The site presents a mixed chemical problem: a helical stretch and its neighbouring loops and strands place tyrosines and aliphatic side chains beside charged and polar groups. A binder must cover the nonpolar surface while supplying partners for the polar atoms it buries. The target is a bacterial plasmid stabilization protein, and the binder is an antibody Fv.

Target sequence: MRLAWQSQAKVEFVEALKYYRDQAGLDIARDFNQATMQAAQRLLDYPEMGAQTGHGARRFVLHDYPYTLVYRVMPETIIIVAVAHHSRRPGYWAGRR

Starting design: VH: DVQLKQSGPGLVQPSQSLSITCTVSGFSLTDYAVHWVRQSPGKGLEWLGVIPRGDLTFYNAAFISRLTISKDNSKSQVFFKMNSLQANDTGIYYCGRAESEGAMAYWGQGTSVTVSS VL: DIQMTQTTSSLSASLGDRVTISCRASQDIENYLNWYQQKPDGTVKLLIYYTDKLQSGVPSRFSGSGSGTDYSLTISNLEQEDIATYFCQQSVKTPFTFGGGTKLEIK

Folding the sequences together gives this model.
């Protein structure tokens, strides 16, 4: 099982990292990075643990941060479709492939 | 213009709680983090915590047992509450807006706090 | 916690002088070093962030340098308004600790 990132999800992840680095400090940004990567690893281990959210996607809420990983399960691949801040409109990512 | 205005009277009796409201203007609490620091004669400047966008708050571990930072985005207010104050908590308490690399670019005017016996 | 040390607590200089204030960290802080100015009335202003980045609105006579554990703030062409206490702060690891301050006076 491989992990892949949709390009807009990668942009969202980098934006979130820069936000925490700038607004809170470097170790807090590193903690966000670690929390995100640990969540992604859990999805590789248990692809269907996230709740279904329509458009062929699942969602997994980060425990300590106001972000949700939106992902699709493909043969041999988990695709991260969004790193969604909880203030975004539900389903704004739905057109992503 | 970015402003942070602090409320709260400065005299607190030992073992009482301190409450300070930081009212902000010129920016949104949904975009920018607010940090809290204090300055005391014995310890100088001490970082107390930060509340970034969302509900997650980060604290200096030395204060986490008695400090709560919260906010109301719609009122543009950040709330600081510290319990069980003692004489060595006497100092000036500041809120400030983060700008880049964890730095506080805009500071409130400060709230002078005296813990009397 | 990362300890920040400003070994010089008080410094006197003349108008027009070039002044350097030092700050040392107890471990590598990866250039996450900020400088603040506190005026005698208590108002605090960010001067420099990330070692050498000048905050908007701060005069170019202020500059920062350093790496690893050793950092400096330089004030060229000292002016009367520069009477203040200067603090360094690291923003690499919580708690984001400050130096003890260097009080600058004009003689």
């Amino acid at each position: 099982m491989r992990l892949a990132w949709q390009s807009q999800a990668k942009v969202e992840f980098v934006e979130a990292l820069k936000y925490y680095r700038d607004q809170a400090g470097l170790d807090i940004a590193r903690d966000f990075n670690q929390a995100t990567m640990q969540a992604a690893q859990r999805l590789l281990d248990y692809p269907e643990m996230g709740a279904q959210t329509g458009h062929g996607a699942r969602r997994f809420v980060l425990h300590d941060y106001p972000y949700t990983l939106v992902y699709r399960v493909m043969p041999e691949t988990i695709i991260i479709v969004a790193v969604a801040h909880h203030s975004r409109r539900p389903g704004y990512w739905a057109g992503r492939r | 213009d970015v402003q942070l205005k602090q409320s709260g009277p400065g005299l607190v009796q030992p073992s009482q709680s301190l409450s300070i409201t930081c009212t902000v203007s010129g920016f949104s609490l949904t975009d920018y983090a607010v940090h809290w620091v204090r300055q005391s004669p014995g310890k100088g400047l001490e970082w107390l915590g930060v509340i970034p966008r969302g509900d997650l708050t980060f604290y200096n571990a030395a204060f986490i047992s008695r400090l709560t930072i919260s906010k109301d985005n719609s009122k543009s207010q950040v709330f600081f509450k510290m319990n069980s104050l003692q004489a060595n908590d006497t100092g000036i308490y500041y809120c400030g807006r983060a700008e880049s690399e964890g730095a506080m670019a805009y500071w409130g005017q400060g709230t002078s706090v005296t813990v009397s016996s | 916690d990362i300890q920040m040390t400003q070994t010089t607590s008080s410094l006197s200089a003349s108008l027009g002088d070039r002044v350097t204030i030092s700050c040392r960290a107890s471990q590598d802080i990866e250039n996450y070093l900020n400088w603040y100015q506190q005026k005698p009335d208590g108002t605090v202003k960010l001067l420099i962030y990330y070692t050498d980045k000048l905050q908007s609105g701060v005069p170019s006579r202020f500059s920062g340098s350093g790496s690893g554990t050793d950092y400096s703030l330089t004030i060229s062409n000292l002016e009367q308004e520069d009477i203040a206490t200067y603090f360094c702060q690291q923003s690499v690891k919580t708690p984001f600790t400050f130096g003890g301050g260097t009080k600058l006076e004009i003689k």

All structures and binding effects described here are computed estimates, and only experiments could confirm them. Numbering runs sequentially along each chain and follows no antibody scheme. Antibody residues are labelled heavy-chain or light-chain, and unlabelled residues belong to the target. Each trial mutates the incumbent, the best design so far, and is compared with it.

Trial 1 combines heavy-chain Y32W, heavy-chain F58L and light-chain T94P. The tyrosine, in CDR-H1, grazes Y19 and Q23, while the phenylalanine, in CDR-H2, rests against I28 and Y65. The threonine, in CDR-L3, contacts I28 and hydrogen-bonds to D27 through both backbone and side chain. Predicted affinity falls sharply, and no reliable complex emerges. Proline lacks both the amide hydrogen and the hydroxyl of threonine, which makes it a plausible cause, but the effects of the three mutations cannot be separated.

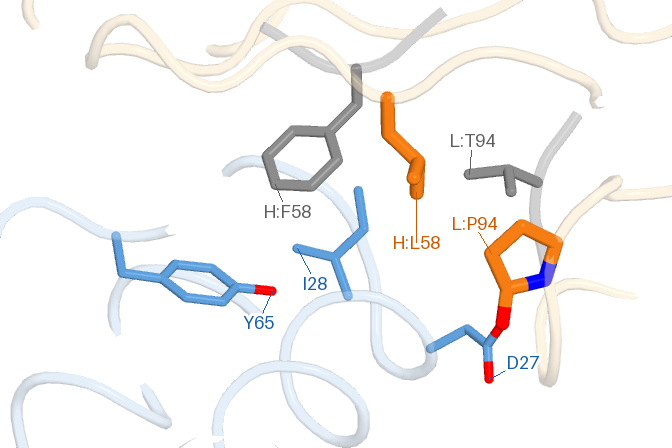
Light-chain T94P and heavy-chain F58L beside D27, I28 and Y65, with old side chains in gray, new ones in orange and target residues in blue. Here and below, any dashes link polar atoms that lie close in one sampled model; some don't hold up in repeat predictions, and the text doesn't count them.

Trial 2 makes light-chain Y32F in CDR-L1, where the tyrosine lies against R21 and L26. Predicted affinity is essentially unchanged, and the starting design stays. Phenylalanine keeps the same partners, and light-chain K93 comes into contact with D27. The hydroxyl appears dispensable.

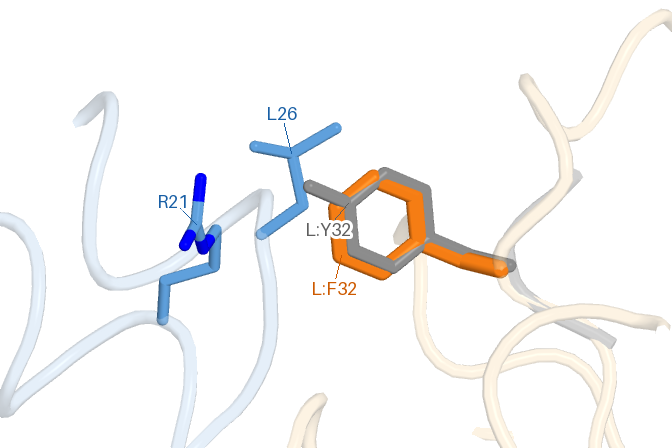
Light-chain Y32F with R21 and L26.

Trial 3 brings together heavy-chain R53M, heavy-chain L56S and light-chain Y32R. In CDR-H2, the arginine forms a salt bridge with E15, hydrogen-bonds to Y67 and lies against Y19 and H85, and the leucine touches Y65. The light-chain tyrosine covers R21 and L26. There is no clear predicted gain or loss, so the set is not adopted. Methionine gives up the polar side-chain interactions but keeps the backbone hydrogen bond to Y19 and packs against Y19, Y67 and H85. Serine bonds to the D64 backbone, and the new arginine retains only L26. The E15 salt bridge seems replaceable, although gains and losses may be cancelling.

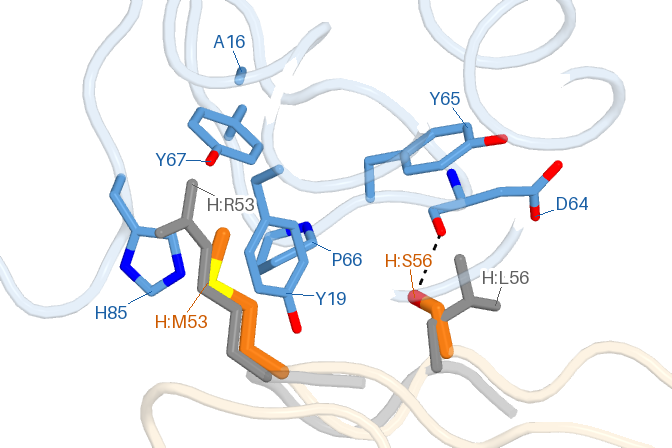
Heavy-chain R53M and L56S among Y19, D64, Y65, Y67 and H85.

Trial 4 tests heavy-chain P52Y with light-chain E30D and S91L. The CDR-H2 proline sits against Y19 and Y20, the CDR-L1 glutamate pairs with R30, and the CDR-L3 serine shares a backbone hydrogen bond with L26. The result is a large predicted loss, with no dependable binding mode. Tyrosine or leucine may overfill a close-fitting position, and the shorter aspartate may not reach R30, but none is tested alone.

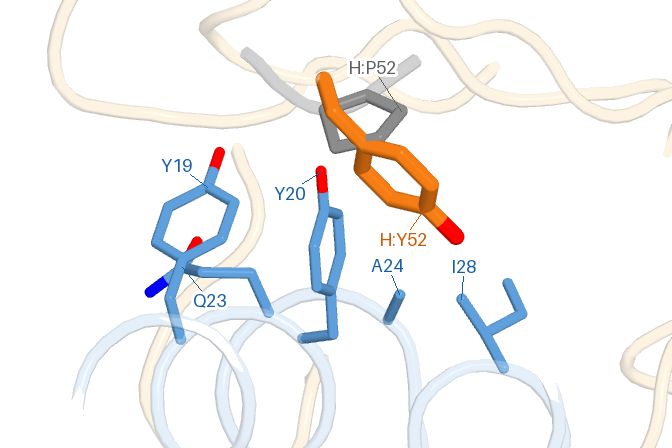
Heavy-chain P52Y near Y19, Y20, Q23, A24 and I28.

Trial 5 introduces heavy-chain G54M at a CDR-H2 position that has no persistent contact with the target. Predicted affinity falls steeply, and the antibody cannot be placed with confidence. Since no direct contact is at stake, the loop may need a backbone conformation that glycine allows, or may have no room for a side chain.

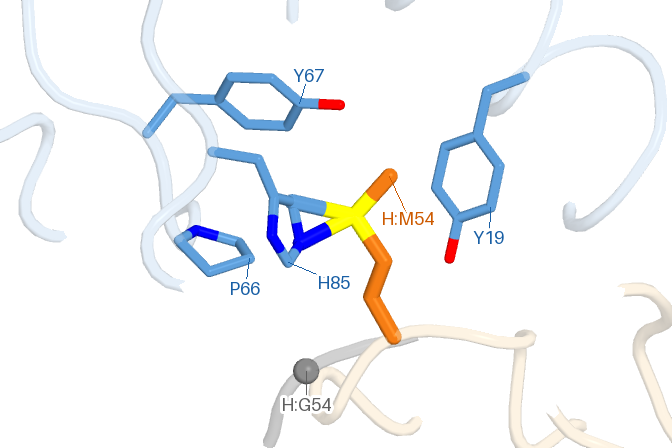
Heavy-chain G54M near Y19, P66, Y67 and H85.

Trial 6 makes heavy-chain Y32M, replacing the tyrosine that skims Y19 and Q23. Predicted affinity holds level, and the incumbent remains. Methionine touches the same residues just as lightly, suggesting that the ring contributes little here.

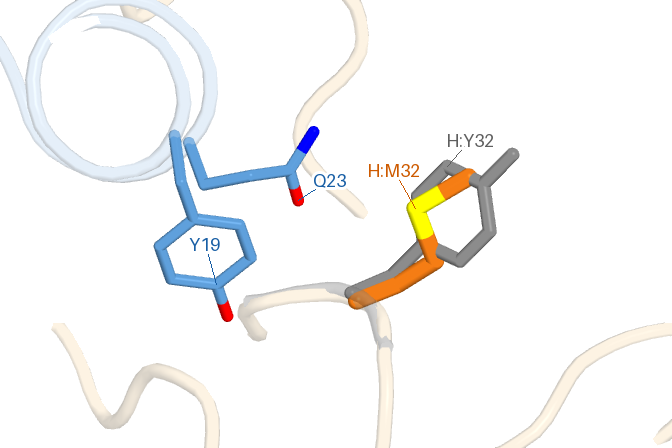
Heavy-chain Y32M with Y19 and Q23.

Trial 7 places heavy-chain A98Y in CDR-H3, where the alanine lies against Q23. The predicted effect is neutral, and the mutation is set aside. Tyrosine hydrogen-bonds to the backbone of R21 and G25 and contacts D22, Q23 and A24. However, the antibody shifts, and heavy-chain H35 loses its hold on Q23 and A24 while heavy-chain P52 leaves Y19. The new interactions probably only compensate for those displaced.

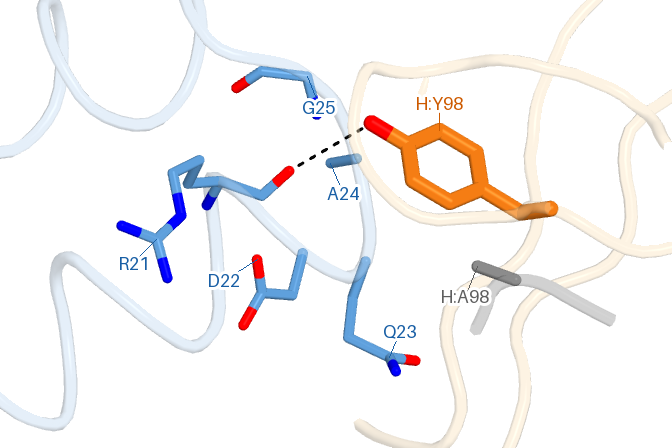
Heavy-chain A98Y beside the segment from R21 to G25.

Trial 8 makes heavy-chain T57K in CDR-H2, at a threonine with no lasting target contact. Predicted affinity rises, and this design becomes the incumbent. The lysine has no steady partner on the target either. Light-chain K93 gains contact with D27, while heavy-chain H35 leaves A24, heavy-chain P52 leaves Y20, and the salt bridge between heavy-chain E101 and R21 disappears. These changes do not explain the result, and an indirect effect on loop shape or overall charge is possible.

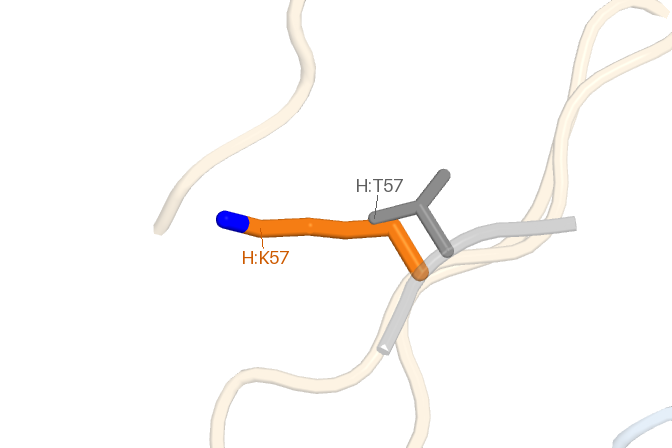
Heavy-chain T57K, with no target residue near enough to be drawn.

Trial 9 tests heavy-chain E101Y in CDR-H3. The glutamate makes a backbone hydrogen bond to D22, but also holds its negative charge close to that aspartate. The mutation yields a predicted gain and is carried forward with heavy-chain T57K. Tyrosine preserves the backbone bond and lies against R21. Elsewhere, heavy-chain F58 contacts A24 and light-chain S91 bonds to the L26 backbone. The likely benefit is relief of charge repulsion, together with an aromatic surface that suits the long arginine side chain.

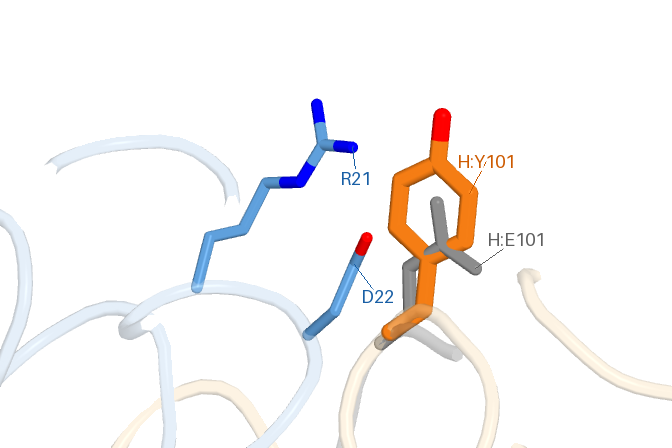
Heavy-chain E101Y with R21 and D22.

Trial 10 combines heavy-chain F58W, A98R and S100A. The phenylalanine covers A24 and I28, the alanine touches Q23, and the CDR-H3 serine only brushes D22. A large predicted loss follows. Tryptophan contacts I28 and Y65, arginine hydrogen-bonds to Q23 and the A24 backbone, and the new alanine remains marginal. Meanwhile, heavy-chain R53 loses E15 and H85, and heavy-chain E99 loses its backbone bond to Q23. The larger side chains may disturb the seating of the loops, though no single mutation can be blamed.

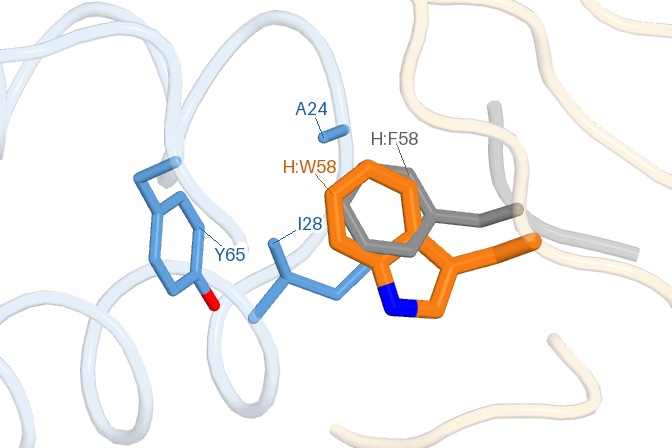
Heavy-chain F58W with A24, I28 and Y65.

Trial 11 joins heavy-chain V50Q to light-chain V92T and T94A. The CDR-H2 valine is in faint contact with Q23 and A24. In CDR-L3, the valine lies against L26 and bonds to the D27 backbone, and the threonine engages D27 through both side chain and backbone. Predicted affinity falls by a wide margin. Glutamine contacts A24 and bonds to its backbone, the new threonine keeps the valine's interactions, and alanine retains only the backbone bond to D27. Heavy-chain F58 loses A24, heavy-chain R53 loses E15, and light-chain F96 trades G25 for D27. Removing a hydroxyl partner of D27 and crowding A24 with a polar group are both plausible costs.

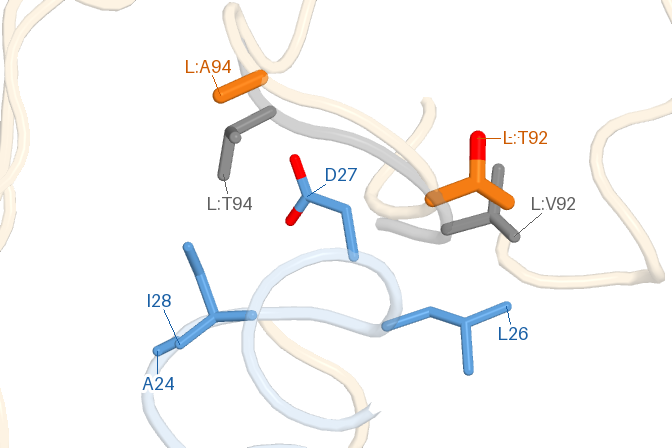
Light-chain V92T and T94A near A24, L26, D27 and I28.

Trial 12 makes heavy-chain A33G in CDR-H1, where the alanine packs against Q23 and forms a backbone hydrogen bond to it. The predicted loss is large. Glycine hardly reaches Q23, heavy-chain E99 also loses its bond to that residue, and heavy-chain R53 parts from E15 and H85. In this setting the methyl group may help seat Q23, either by filling space or by stiffening the loop.

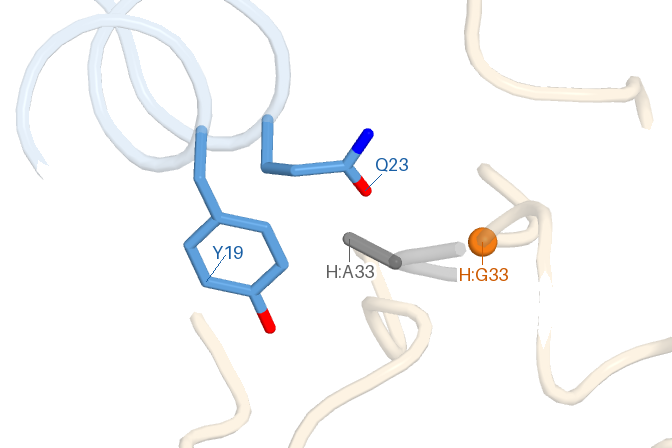
Heavy-chain A33G with Y19 and Q23.

Trial 13 tests heavy-chain A33G together with heavy-chain P52L and E99G. The alanine and the CDR-H3 glutamate both make backbone hydrogen bonds to Q23, and the proline touches Y19. This time predicted affinity rises, and all three mutations enter the incumbent. Both glycines bond to Q23 through their backbones, and leucine spans Y19, Y20 and Q23. Heavy-chain L56 gains Y20 and light-chain E30 gains L26, although the E15 salt bridge and the contact of heavy-chain F58 with A24 are lost. Because heavy-chain A33G is unfavorable alone, its effect evidently depends on its companions. Leucine may supply the packing that alanine gave up, but its share cannot be separated from that of heavy-chain E99G.

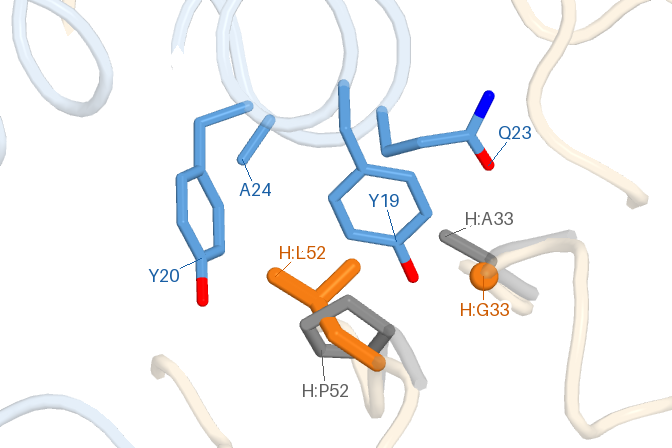
Heavy-chain P52L and A33G with Y19, Y20, Q23 and A24.

Trial 14 makes heavy-chain G33Y, at the glycine whose backbone now bonds to Q23. Predicted affinity falls drastically, and no credible complex is found. The backbone approaches Q23 closely here, so a position that accommodates alanine or glycine, depending on its neighbours, probably has no space for a ring.

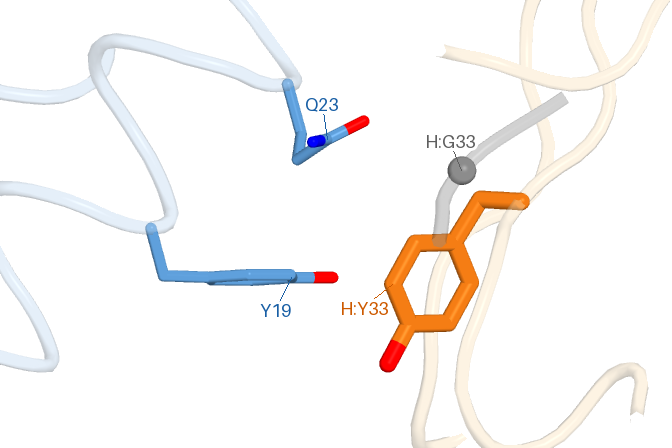
Heavy-chain G33Y with Y19 and Q23.

Trial 15 combines heavy-chain L56H, F58V and A98T. The leucine lies against Y20 and Y65, the phenylalanine against I28, and the alanine against Q23. The set produces a predicted loss and is not kept. Histidine contacts Y65 and P66 but not Y20, and valine still reaches I28. Threonine hydrogen-bonds to Q23 and the D22 backbone, while heavy-chain G99 loses its bond to Q23. Reduced nonpolar coverage or the rearrangement around Q23 could be responsible.

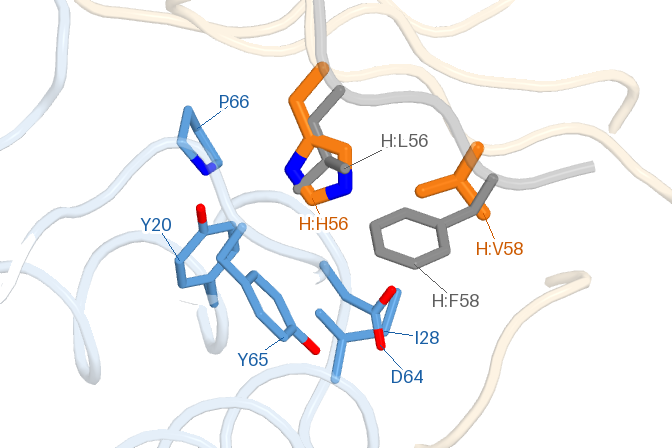
Heavy-chain L56H and F58V near Y20, I28, Y65 and P66.

Trial 16 makes heavy-chain D31N in CDR-H1, where the aspartate now only grazes Y19 and Q23. Predicted affinity barely moves, and the incumbent stands. Asparagine is equally peripheral, so the charge seems to matter little.

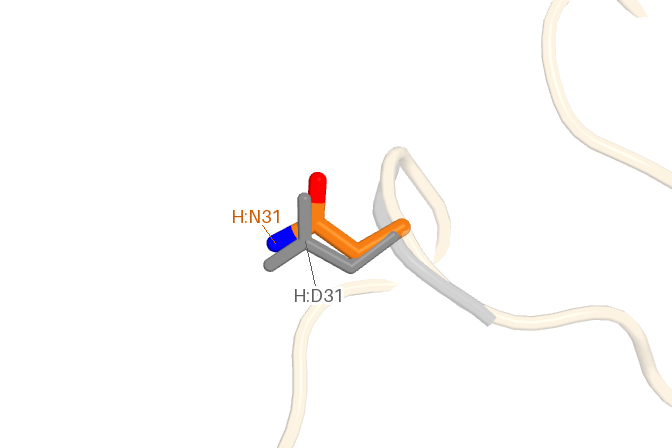
Heavy-chain D31N, with no target residue within drawing distance.

The best design overall is that of trial 13, carrying heavy-chain A33G, P52L, T57K, E99G and E101Y with an unchanged light chain. Its interface is modelled with confidence, and it shows a large predicted gain over the starting design.

Final design: VH: DVQLKQSGPGLVQPSQSLSITCTVSGFSLTDYGVHWVRQSPGKGLEWLGVILRGDLKFYNAAFISRLTISKDNSKSQVFFKMNSLQANDTGIYYCGRAGSYGAMAYWGQGTSVTVSS VL: DIQMTQTTSSLSASLGDRVTISCRASQDIENYLNWYQQKPDGTVKLLIYYTDKLQSGVPSRFSGSGSGTDYSLTISNLEQEDIATYFCQQSVKTPFTFGGGTKLEIK

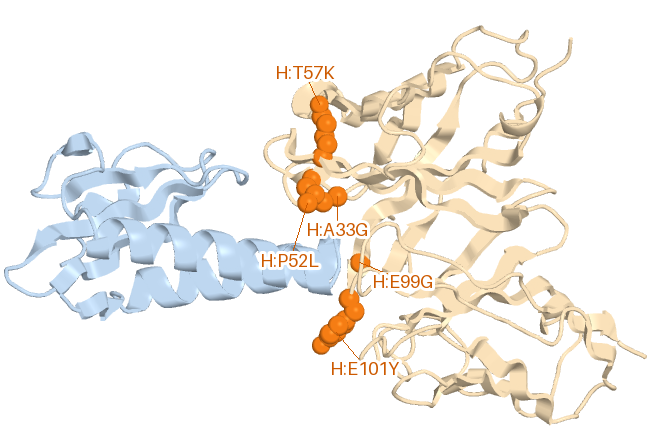
The whole final complex, with the target in pale blue, the binder in pale orange and side chains that differ from the start as orange spheres.

The predictions favor a binder that follows the segment from Y19 to I28 closely, largely through backbone hydrogen bonds. Q23 is central, held by heavy-chain G33, H35 and G99 and touched by heavy-chain A98. Heavy-chain G102 pairs with the backbone of R21 and D22, and light-chain S91 and V92 with that of L26 and D27. Around these bonds, the favored side chains are mostly nonpolar or aromatic: heavy-chain L52 and L56 at Y19, Y20 and Y65, heavy-chain F58 at I28, and light-chain F96 at A24 and G25. Heavy-chain position 53 suits a long side chain reaching Y19 and H85, and heavy-chain position 101 suits tyrosine against R21. Light-chain E30 pairs with R30, whereas the salt bridges to E15 and R21 appear dispensable. Lysine is favored at heavy-chain position 57 for reasons that remain unclear.

The predictions argue against an acidic side chain beside D22, a ring at heavy-chain position 33, glycine there without accompanying changes, and methionine in place of heavy-chain G54. Larger or more polar residues at heavy-chain position 98 add hydrogen bonds without a predicted gain in any design tried. Replacing light-chain T94 or heavy-chain F58 also warrants caution, although that evidence comes only from combined mutations.